Student: The target is translation initiation factor 2 subunit alpha from Pyrococcus abyssi: AREYPEEGEFVVATVKRIHNYGAFLELDEYPGKEAFMHISEVASTWVRNIRDYLKEGQKVVAKVIRVDPRKGHIDLSLRRVTQQQRKAKLQEFKRAQKAENLLKLAAEKLGKDFETAWREVWVPLEEEWGEVYAAFEDAAKDGIDVLKGHVPDEWLPVLKEIIDNYVEVPTVTIDAEFEITVPKPNGVEIIKEALIRARDRANKEKDVEVKFTYLGAPRYRIDITAPDYYKAEEVLESIAEEILRVIKEAGGEATLLRKEK

The starting nanobody, numbered sequentially along its chain, is: QVQLQESGGGLVQAGGSLRLSCAASGAIFNYFAMGWYRQAPGKEREFVATITSGGSTYYADSVKGRFTISRDNAKNTVYLQMNSLKPEDTAVYYCAAELTGYWFGSPDEYDYWGQGTQVTVSS

Predicted structure:
């Protein structure tokens, strides 16, 4: 890990002290490093009272705007962080902390200190995947063997146990709409039965979830969650074929309206 | 899989007290931030309280001074002591766990959820 952040980097920091001219923050990802945020960098609007915007103990996502390692000075900005940048950095930070905690558990189970776990597992996985949690997700999806050759074999059984217990398989969700009509007195019940049957059949597949939402006649939304977009589209096609067939046999009409992805 | 099991819900008169418990399975309880959320019919799930892995506590304004969150790491259990209960506290209360050990304020941050326990406060 680097001793100092780079200019332009987004960091998680904890507000430690607040003054009328700015605030001092501790860099959560750079232990022992303190940074300063001038009041002019707190918000894009005029700031009359800095305490309306910052609270001691608060965690924030900030942009590093200056680093002077000779003097140990680090300057931060909140106003230069968009909501999209904040959300992305928070996700990154949380994924890193989750991975670190799981590796600590693995080290405890294997009787190793964390420094050894860092050197033997964290570093190689970060180098290969760019992010250790991503390696854990690949192992959850495709099996522990994806880690062979990257970490010592002795880690594999304990990592498999921990990943199986604590790491969810990453998924994608697609959505589409059906327009369905059945011009019969019991048409709504016919439609409901067809949707429920198709949903329940699809939900038997591992890591697949299908949900229908009624949008108001004649519109129904389908949401499909699956391990990847190929599988999600395969499930959608299978469901659409079933619904179109059943509804036509019942004397109705059904049309699939798709978003392009 | 981490499992969270709530207990201690029930019916209570206004002004009364309840203590909710949430037992967690798994060896990594000490690393979790643990929280309580609640959901009344027709409303979104609402933050109640959280306790970080380091023991810091945070509360929704609506419950400050009345509710106390605590944890017992030896028993893998988090507690919510609810005093001076009001009818508006009626909800299903959910226990949640977050693997980073920190609190950032959104239910989307929590990795594991319990099934919920009903708390009903009568007038």
């Amino acid at each position: 890990a680097r001793e100092y952040p780079e200019e332009g980097e987004f960091v998680v920091a904890t507000v430690k002290r607040i003054h009328n001219y700015g605030a001092f923050l501790e860099l959560d990802e750079y232990p022992g490093k303190e940074a300063f945020m001038h009041i002019s960098e707190v918000a894009s609007t005029w700031v009359r009272n800095i305490r309306d915007y910052l609270k001691e103990g608060q965690k924030v996502v900030a942009k590093v705007i200056r680093v002077d390692p000779r003097k140990g000075h680090i300057d931060l900005s909140l106003r230069r962080v968009t909501q999209q940048q904040r959300k992305a950095k928070l996700q990154e930070f949380k994924r890193a902390q989750k991975a670190e905690n799981l590796l600590k558990l693995a080290a405890e189970k294997l009787g190793k200190d964390f420094e050894t776990a860092w050197r033997e597992v964290w570093v190689p996985l970060e180098e290969e995947w760019g992010e250790v949690y991503a390696a854990f997700e690949d192992a959850a999806k495709d099996g522990i063997d994806v880690l062979k050759g990257h970490v010592p074999d002795e880690w594999l059984p304990v990592l498999k146990e921990i990943i199986d217990n604590y790491v969810e398989v990453p998924t994608v969700t697609i959505d589409a709409e059906f327009e369905i009509t059945v011009p019969k007195p019991n048409g709504v019940e016919i439609i409901k039965e067809a949707l429920i049957r198709a949903r329940d059949r699809a939900n038997k597949e591992k890591d697949v979830e299908v949900k229908f939402t009624y949008l108001g006649a004649p519109r129904y939304r389908i949401d499909i969650t699956a391990p990847d977009y190929y599988k999600a589209e395969e499930v959608l096609e299978s469901i659409a074929e079933e619904i179109l067939r059943v509804i036509k046999e019942a004397g109705g009409e059904a049309t699939l309206l798709r978003k392009e992805k | 899989q981490v499992q969270l099991q709530e207990s201690g819900g029930g019916l209570v008169q206004a002004g009364g007290s309840l203590r909710l418990s949430c037992a967690a399975s798994g060896a990594i309880f000490n690393y979790f931030a643990m929280g309580w959320y609640r959901q009344a019919p027709g409303k979104e799930r609402e933050f109640v309280a959280t306790i970080t892995s380091g023991g810091s506590t945070y509360y929704a304004d609506s419950v400050k001074g009345r509710f106390t969150i605590s944890r017992d790491n030896a028993k893998n259990t988090v507690y919510l002591q609810m005093n001076s209960l009001k009818p508006e506290d009626t909800a299903v209360y959910y226990c949640a766990a977050e693997l980073t050990g920190y609190w950032f304020g959104s239910p989307d941050e929590y990795d594991y959820w319990g099934q919920g326990t009903q708390v009903t406060v009568s007038s």

Tutor: All structures and binding effects here come from computation rather than measurement.

Student: The binder's Tyr102, in CDR3, rests against the target's Lys59, Phe93 and Gln97. Does the Tyr102Glu variant gain or lose affinity?

Tutor: Neither; predicted affinity is about the same, so tyrosine stays. Glutamate forms a salt bridge with Lys59 but gives up Phe93 and Gln97. The charge pair may offset the lost ring packing.

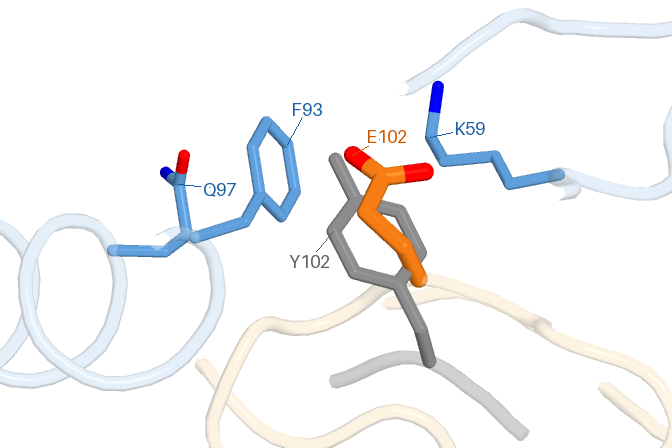
Tyr102Glu, with the old side chain gray, the new one orange, and target Lys59, Phe93 and Gln97 blue. Dashes in these pictures mark polar contacts in a single prediction; the text goes by what most predictions agree on, which may be fewer bonds.

Student: The binder's Asn30, in CDR1, has no steady contact with the target. Characterise the effect of Asn30Phe on binding.

Tutor: Unfavourable: predicted binding suffers, and the replacement is dropped. No reliable bound structure emerges, so contacts cannot explain the loss.

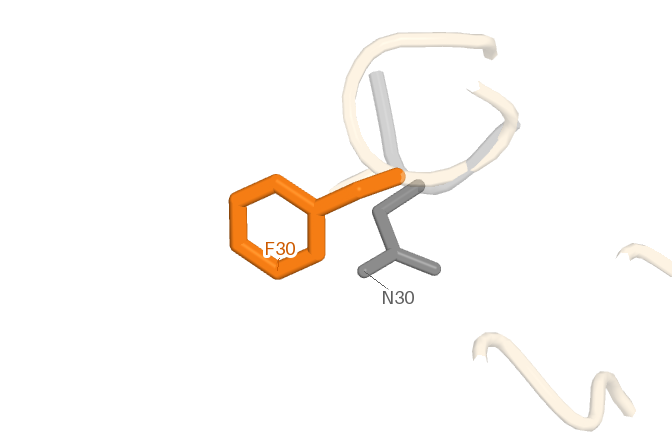
Asn30Phe, with no target residue near enough to draw.

Student: At that same position, would Asn30Met make a stronger or a weaker candidate?

Tutor: Neither; it seems equivalent in the predictions, so asparagine remains. Methionine only grazes the target's Glu108, probably too lightly to matter.

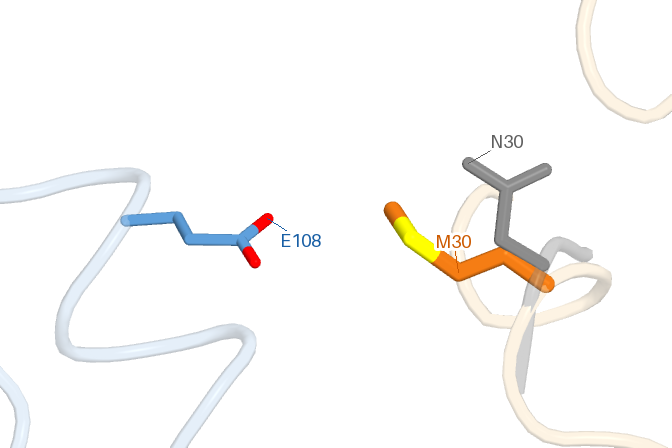
Asn30Met beside target Glu108.

Student: Is Asn30Arg likely to make the binder stickier?

Tutor: Yes, it is predicted to be stickier, and it becomes the working design. Arginine forms a salt bridge with Glu108 on a target helix, and the binder's Trp103 gains contacts with target Lys55, Gly57 and Gln58. A long, positive side chain plausibly supplies the charge pairing that phenylalanine and methionine cannot.

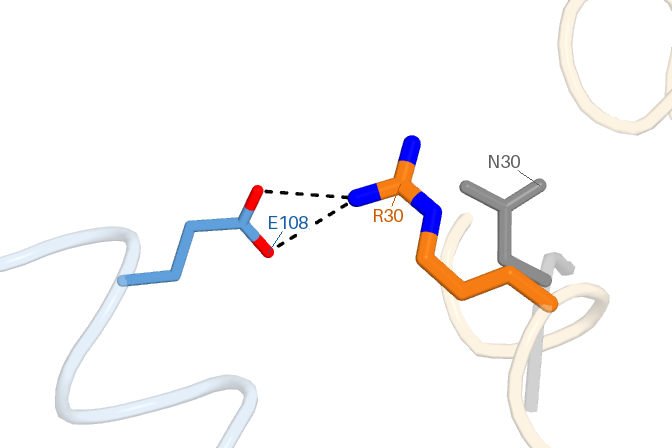
Asn30Arg beside target Glu108.

Student: The binder's Thr100, in CDR3, lies against target Lys94 and Gln97. Is Thr100Glu a gain-of-affinity replacement?

Tutor: No, it sharply reduces predicted affinity, so threonine stays. The variant cannot be placed on the target with confidence. Glutamate may be too long or too costly to bury here, even near a lysine.

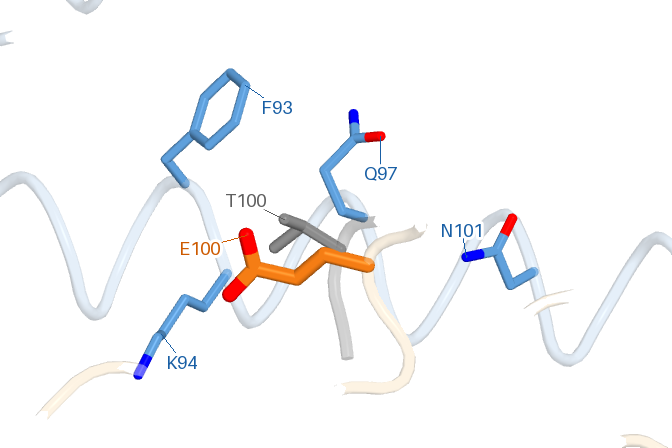
Thr100Glu with target Phe93, Lys94, Gln97 and Asn101.

Student: Next door, the binder's Leu99 touches target Lys98, and its backbone hydrogen-bonds to Asn101. Tell me whether Leu99Ala gains or loses affinity.

Tutor: It gains predicted affinity and joins Arg30 in the working design. Alanine keeps both interactions, so the contacts do not explain the gain. Perhaps the smaller side chain lets the loop settle more easily against the helix.

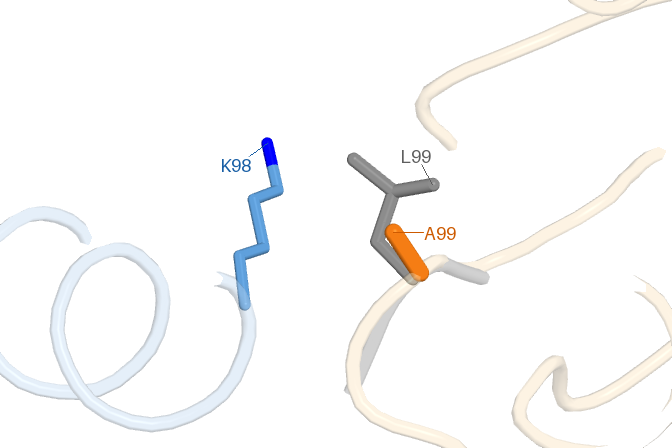
Leu99Ala beside target Lys98.

Student: Back at the binder's Thr100, against target Lys94 and Gln97, how would you characterise Thr100Asn?

Tutor: Very unfavourable: computed binding suffers greatly, and threonine is kept. Again there is no trustworthy bound structure. Since neutral asparagine also fares badly, charge alone is an unlikely explanation; the site may need threonine's compact, branched shape.

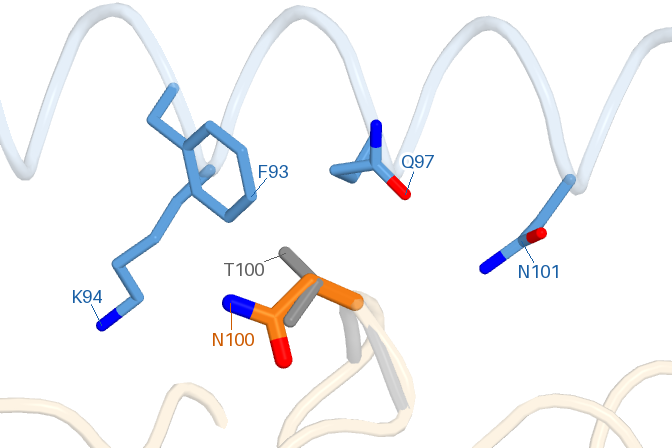
Thr100Asn with target Phe93, Lys94, Gln97 and Asn101.

Student: The binder's Ala27, in CDR1, just brushes target Leu105 and Tyr166. Would Ala27Trp be a stronger or a weaker candidate?

Tutor: Weaker, the predictions suggest, so it is set aside. Tryptophan lies against target Lys98, Leu102 and Tyr166, but the binder's Gln1, Val2 and Tyr31 lose interactions with target Asn165, Tyr166 and Lys104, respectively. The bulky ring seems to make room at its neighbours' expense.

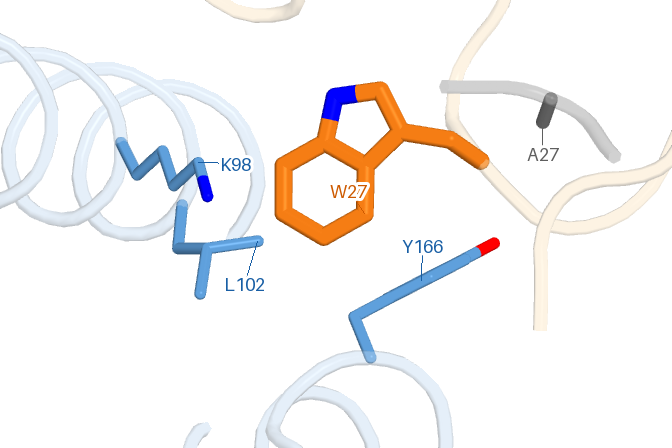
Ala27Trp, with the old binder laid onto the new pose, near target Lys98, Leu102 and Tyr166.

Student: Is Ala27Asp, replacing that same alanine, likely to make the binder stickier?

Tutor: Yes, tighter binding is expected, and the working design takes it alongside Arg30 and Ala99. Aspartate forms a salt bridge with target Lys109 and hydrogen-bonds to Tyr166 through both side chain and backbone. The binder's Glu109 also gains a salt bridge with target Lys94. These gains apparently outweigh having the target's negative Glu161 close to the aspartate.

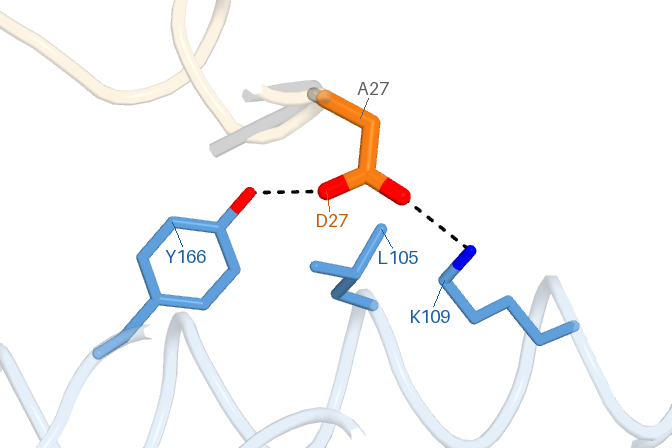
Ala27Asp with target Leu105, Lys109 and Tyr166.

Student: The binder's Glu109, in CDR3, pairs with target Arg86 and Lys94 and touches Leu90. Is Glu109Met a gain-of-affinity replacement?

Tutor: No, it reduces modelled affinity, so glutamate stays. Methionine contacts Leu90 and Lys94 and keeps a backbone hydrogen bond to the latter, but the salt bridges vanish. Hydrophobic contact seems a poor substitute for charge at this basic patch.

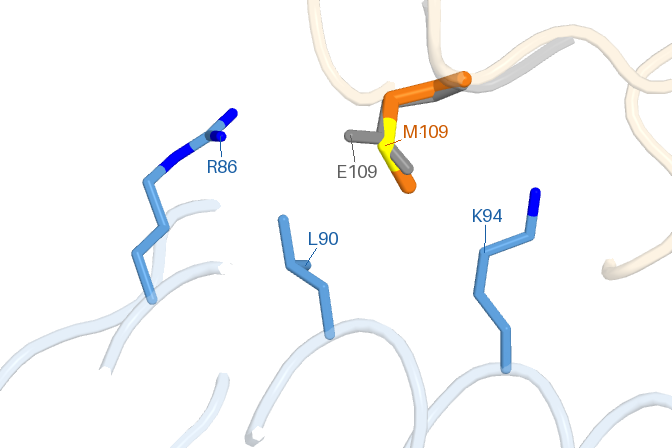
Glu109Met with target Arg86, Leu90 and Lys94.

Student: The binder's Glu98, also in CDR3, forms a salt bridge with target Lys94 too. Tell me whether Glu98Asn gains or loses affinity.

Tutor: It loses a great deal of predicted affinity and is not kept. Asparagine finds no lasting partner, and the binder's Thr100 and Tyr102 lose hydrogen bonds to target Asn101 and Gln97. The salt bridge may help position the whole loop.

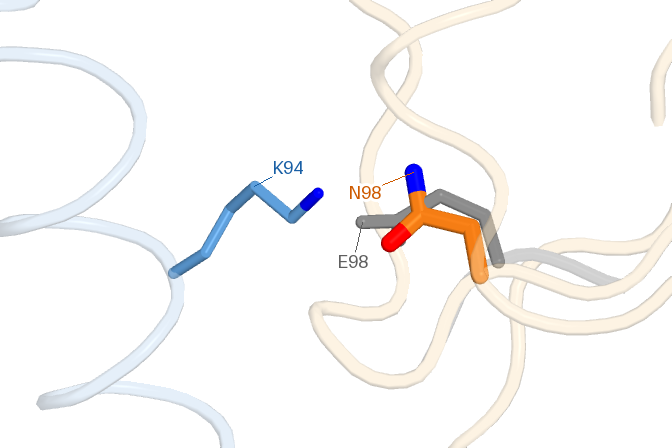
Glu98Asn beside target Lys94.

Student: The binder's Gly105, in CDR3, makes only faint contact with target Gln58. Characterise the effect of Gly105Thr.

Tutor: Strongly unfavourable: predicted binding falls steeply, so glycine remains. Threonine makes no steady contact, and the binder's Trp103 and Phe104 lose their backbone hydrogen bonds to target Lys59 and Gln58. Glycine probably permits a loop shape that aligns these residues with the target's strand.

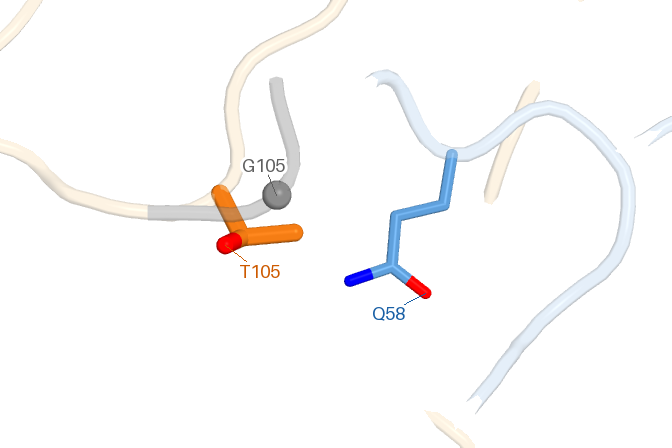
Gly105Thr beside target Gln58.

Student: The binder's Gly26, in CDR1, skims target Tyr166. Would Gly26Ile be a stronger or a weaker candidate?

Tutor: Far weaker, by prediction, and the working design is unchanged. Isoleucine rests on Tyr166, but the binder's Val2 loses that contact and Asp27 loses its salt bridge with target Lys109. A branched side chain may crowd or reshape this stretch.

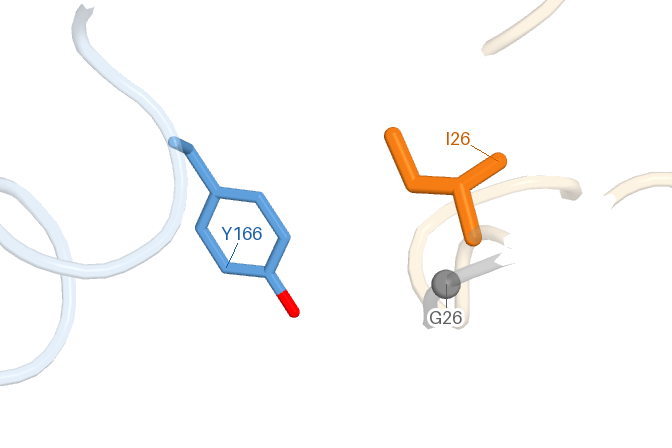
Gly26Ile, with the old binder laid onto the new pose, near target Tyr166.

Student: Returning to the binder's Glu98, paired with target Lys94, is Glu98Asp likely to make it stickier?

Tutor: No, it is predicted to be less sticky, so glutamate stays. Aspartate keeps the salt bridge, but the binder's Tyr102 loses its hydrogen bond to target Gln97. The setback is smaller than with asparagine, suggesting that both charge and reach matter.

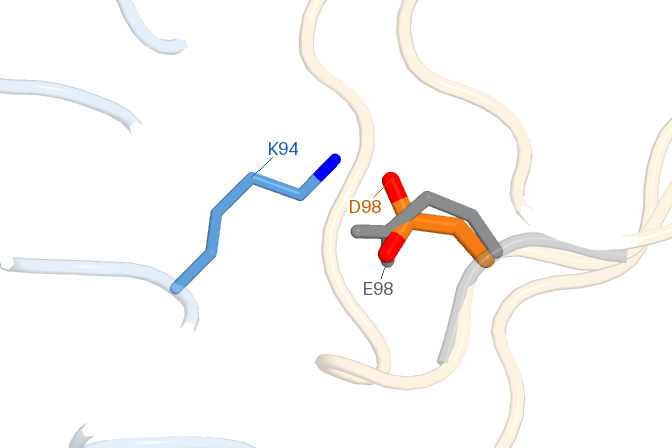
Glu98Asp beside target Lys94.

Student: Which design comes out best overall?

Tutor: The one carrying Ala27Asp, Asn30Arg and Leu99Ala. It is predicted to bind far better than the start, with a confidently modelled interface. Its sequence is: QVQLQESGGGLVQAGGSLRLSCAASGDIFRYFAMGWYRQAPGKEREFVATITSGGSTYYADSVKGRFTISRDNAKNTVYLQMNSLKPEDTAVYYCAAEATGYWFGSPDEYDYWGQGTQVTVSS

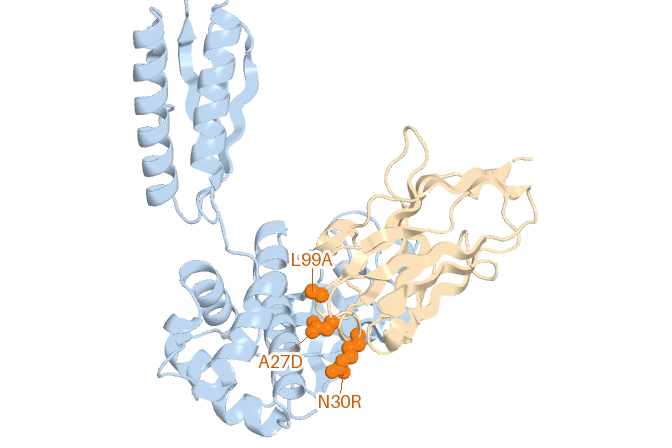
The whole final complex, with the target pale blue, the binder pale orange, and side chains that differ from the start as orange spheres.

Student: What does this target want from a binder?

Tutor: The predictions favour matching the charges along its helices. The binder's acidic Asp27 meets target Lys109, Glu98 meets Lys94, Glu109 meets Arg86 and Lys94, and Asp111 meets Lys98. Binder position 30 prefers a long, positive side chain facing target Glu108.

They also favour keeping the binder's aromatic Tyr102, Trp103 and Phe104, which together cover the target's strand around Lys59 and the helix around Phe93, although glutamate does about as well at 102. In CDR1, Ile28 and Tyr31 supply packing around target Leu105.

Elsewhere on the binder, small residues fare best: alanine at 99, threonine at 100, and glycine at 26 and 105. Avoid bulk at 26 or 27, phenylalanine at 30, shortening Glu98, and removing the charge at 98 or 109. A larger side chain can add contacts of its own and still lower predicted affinity when its neighbours lose theirs.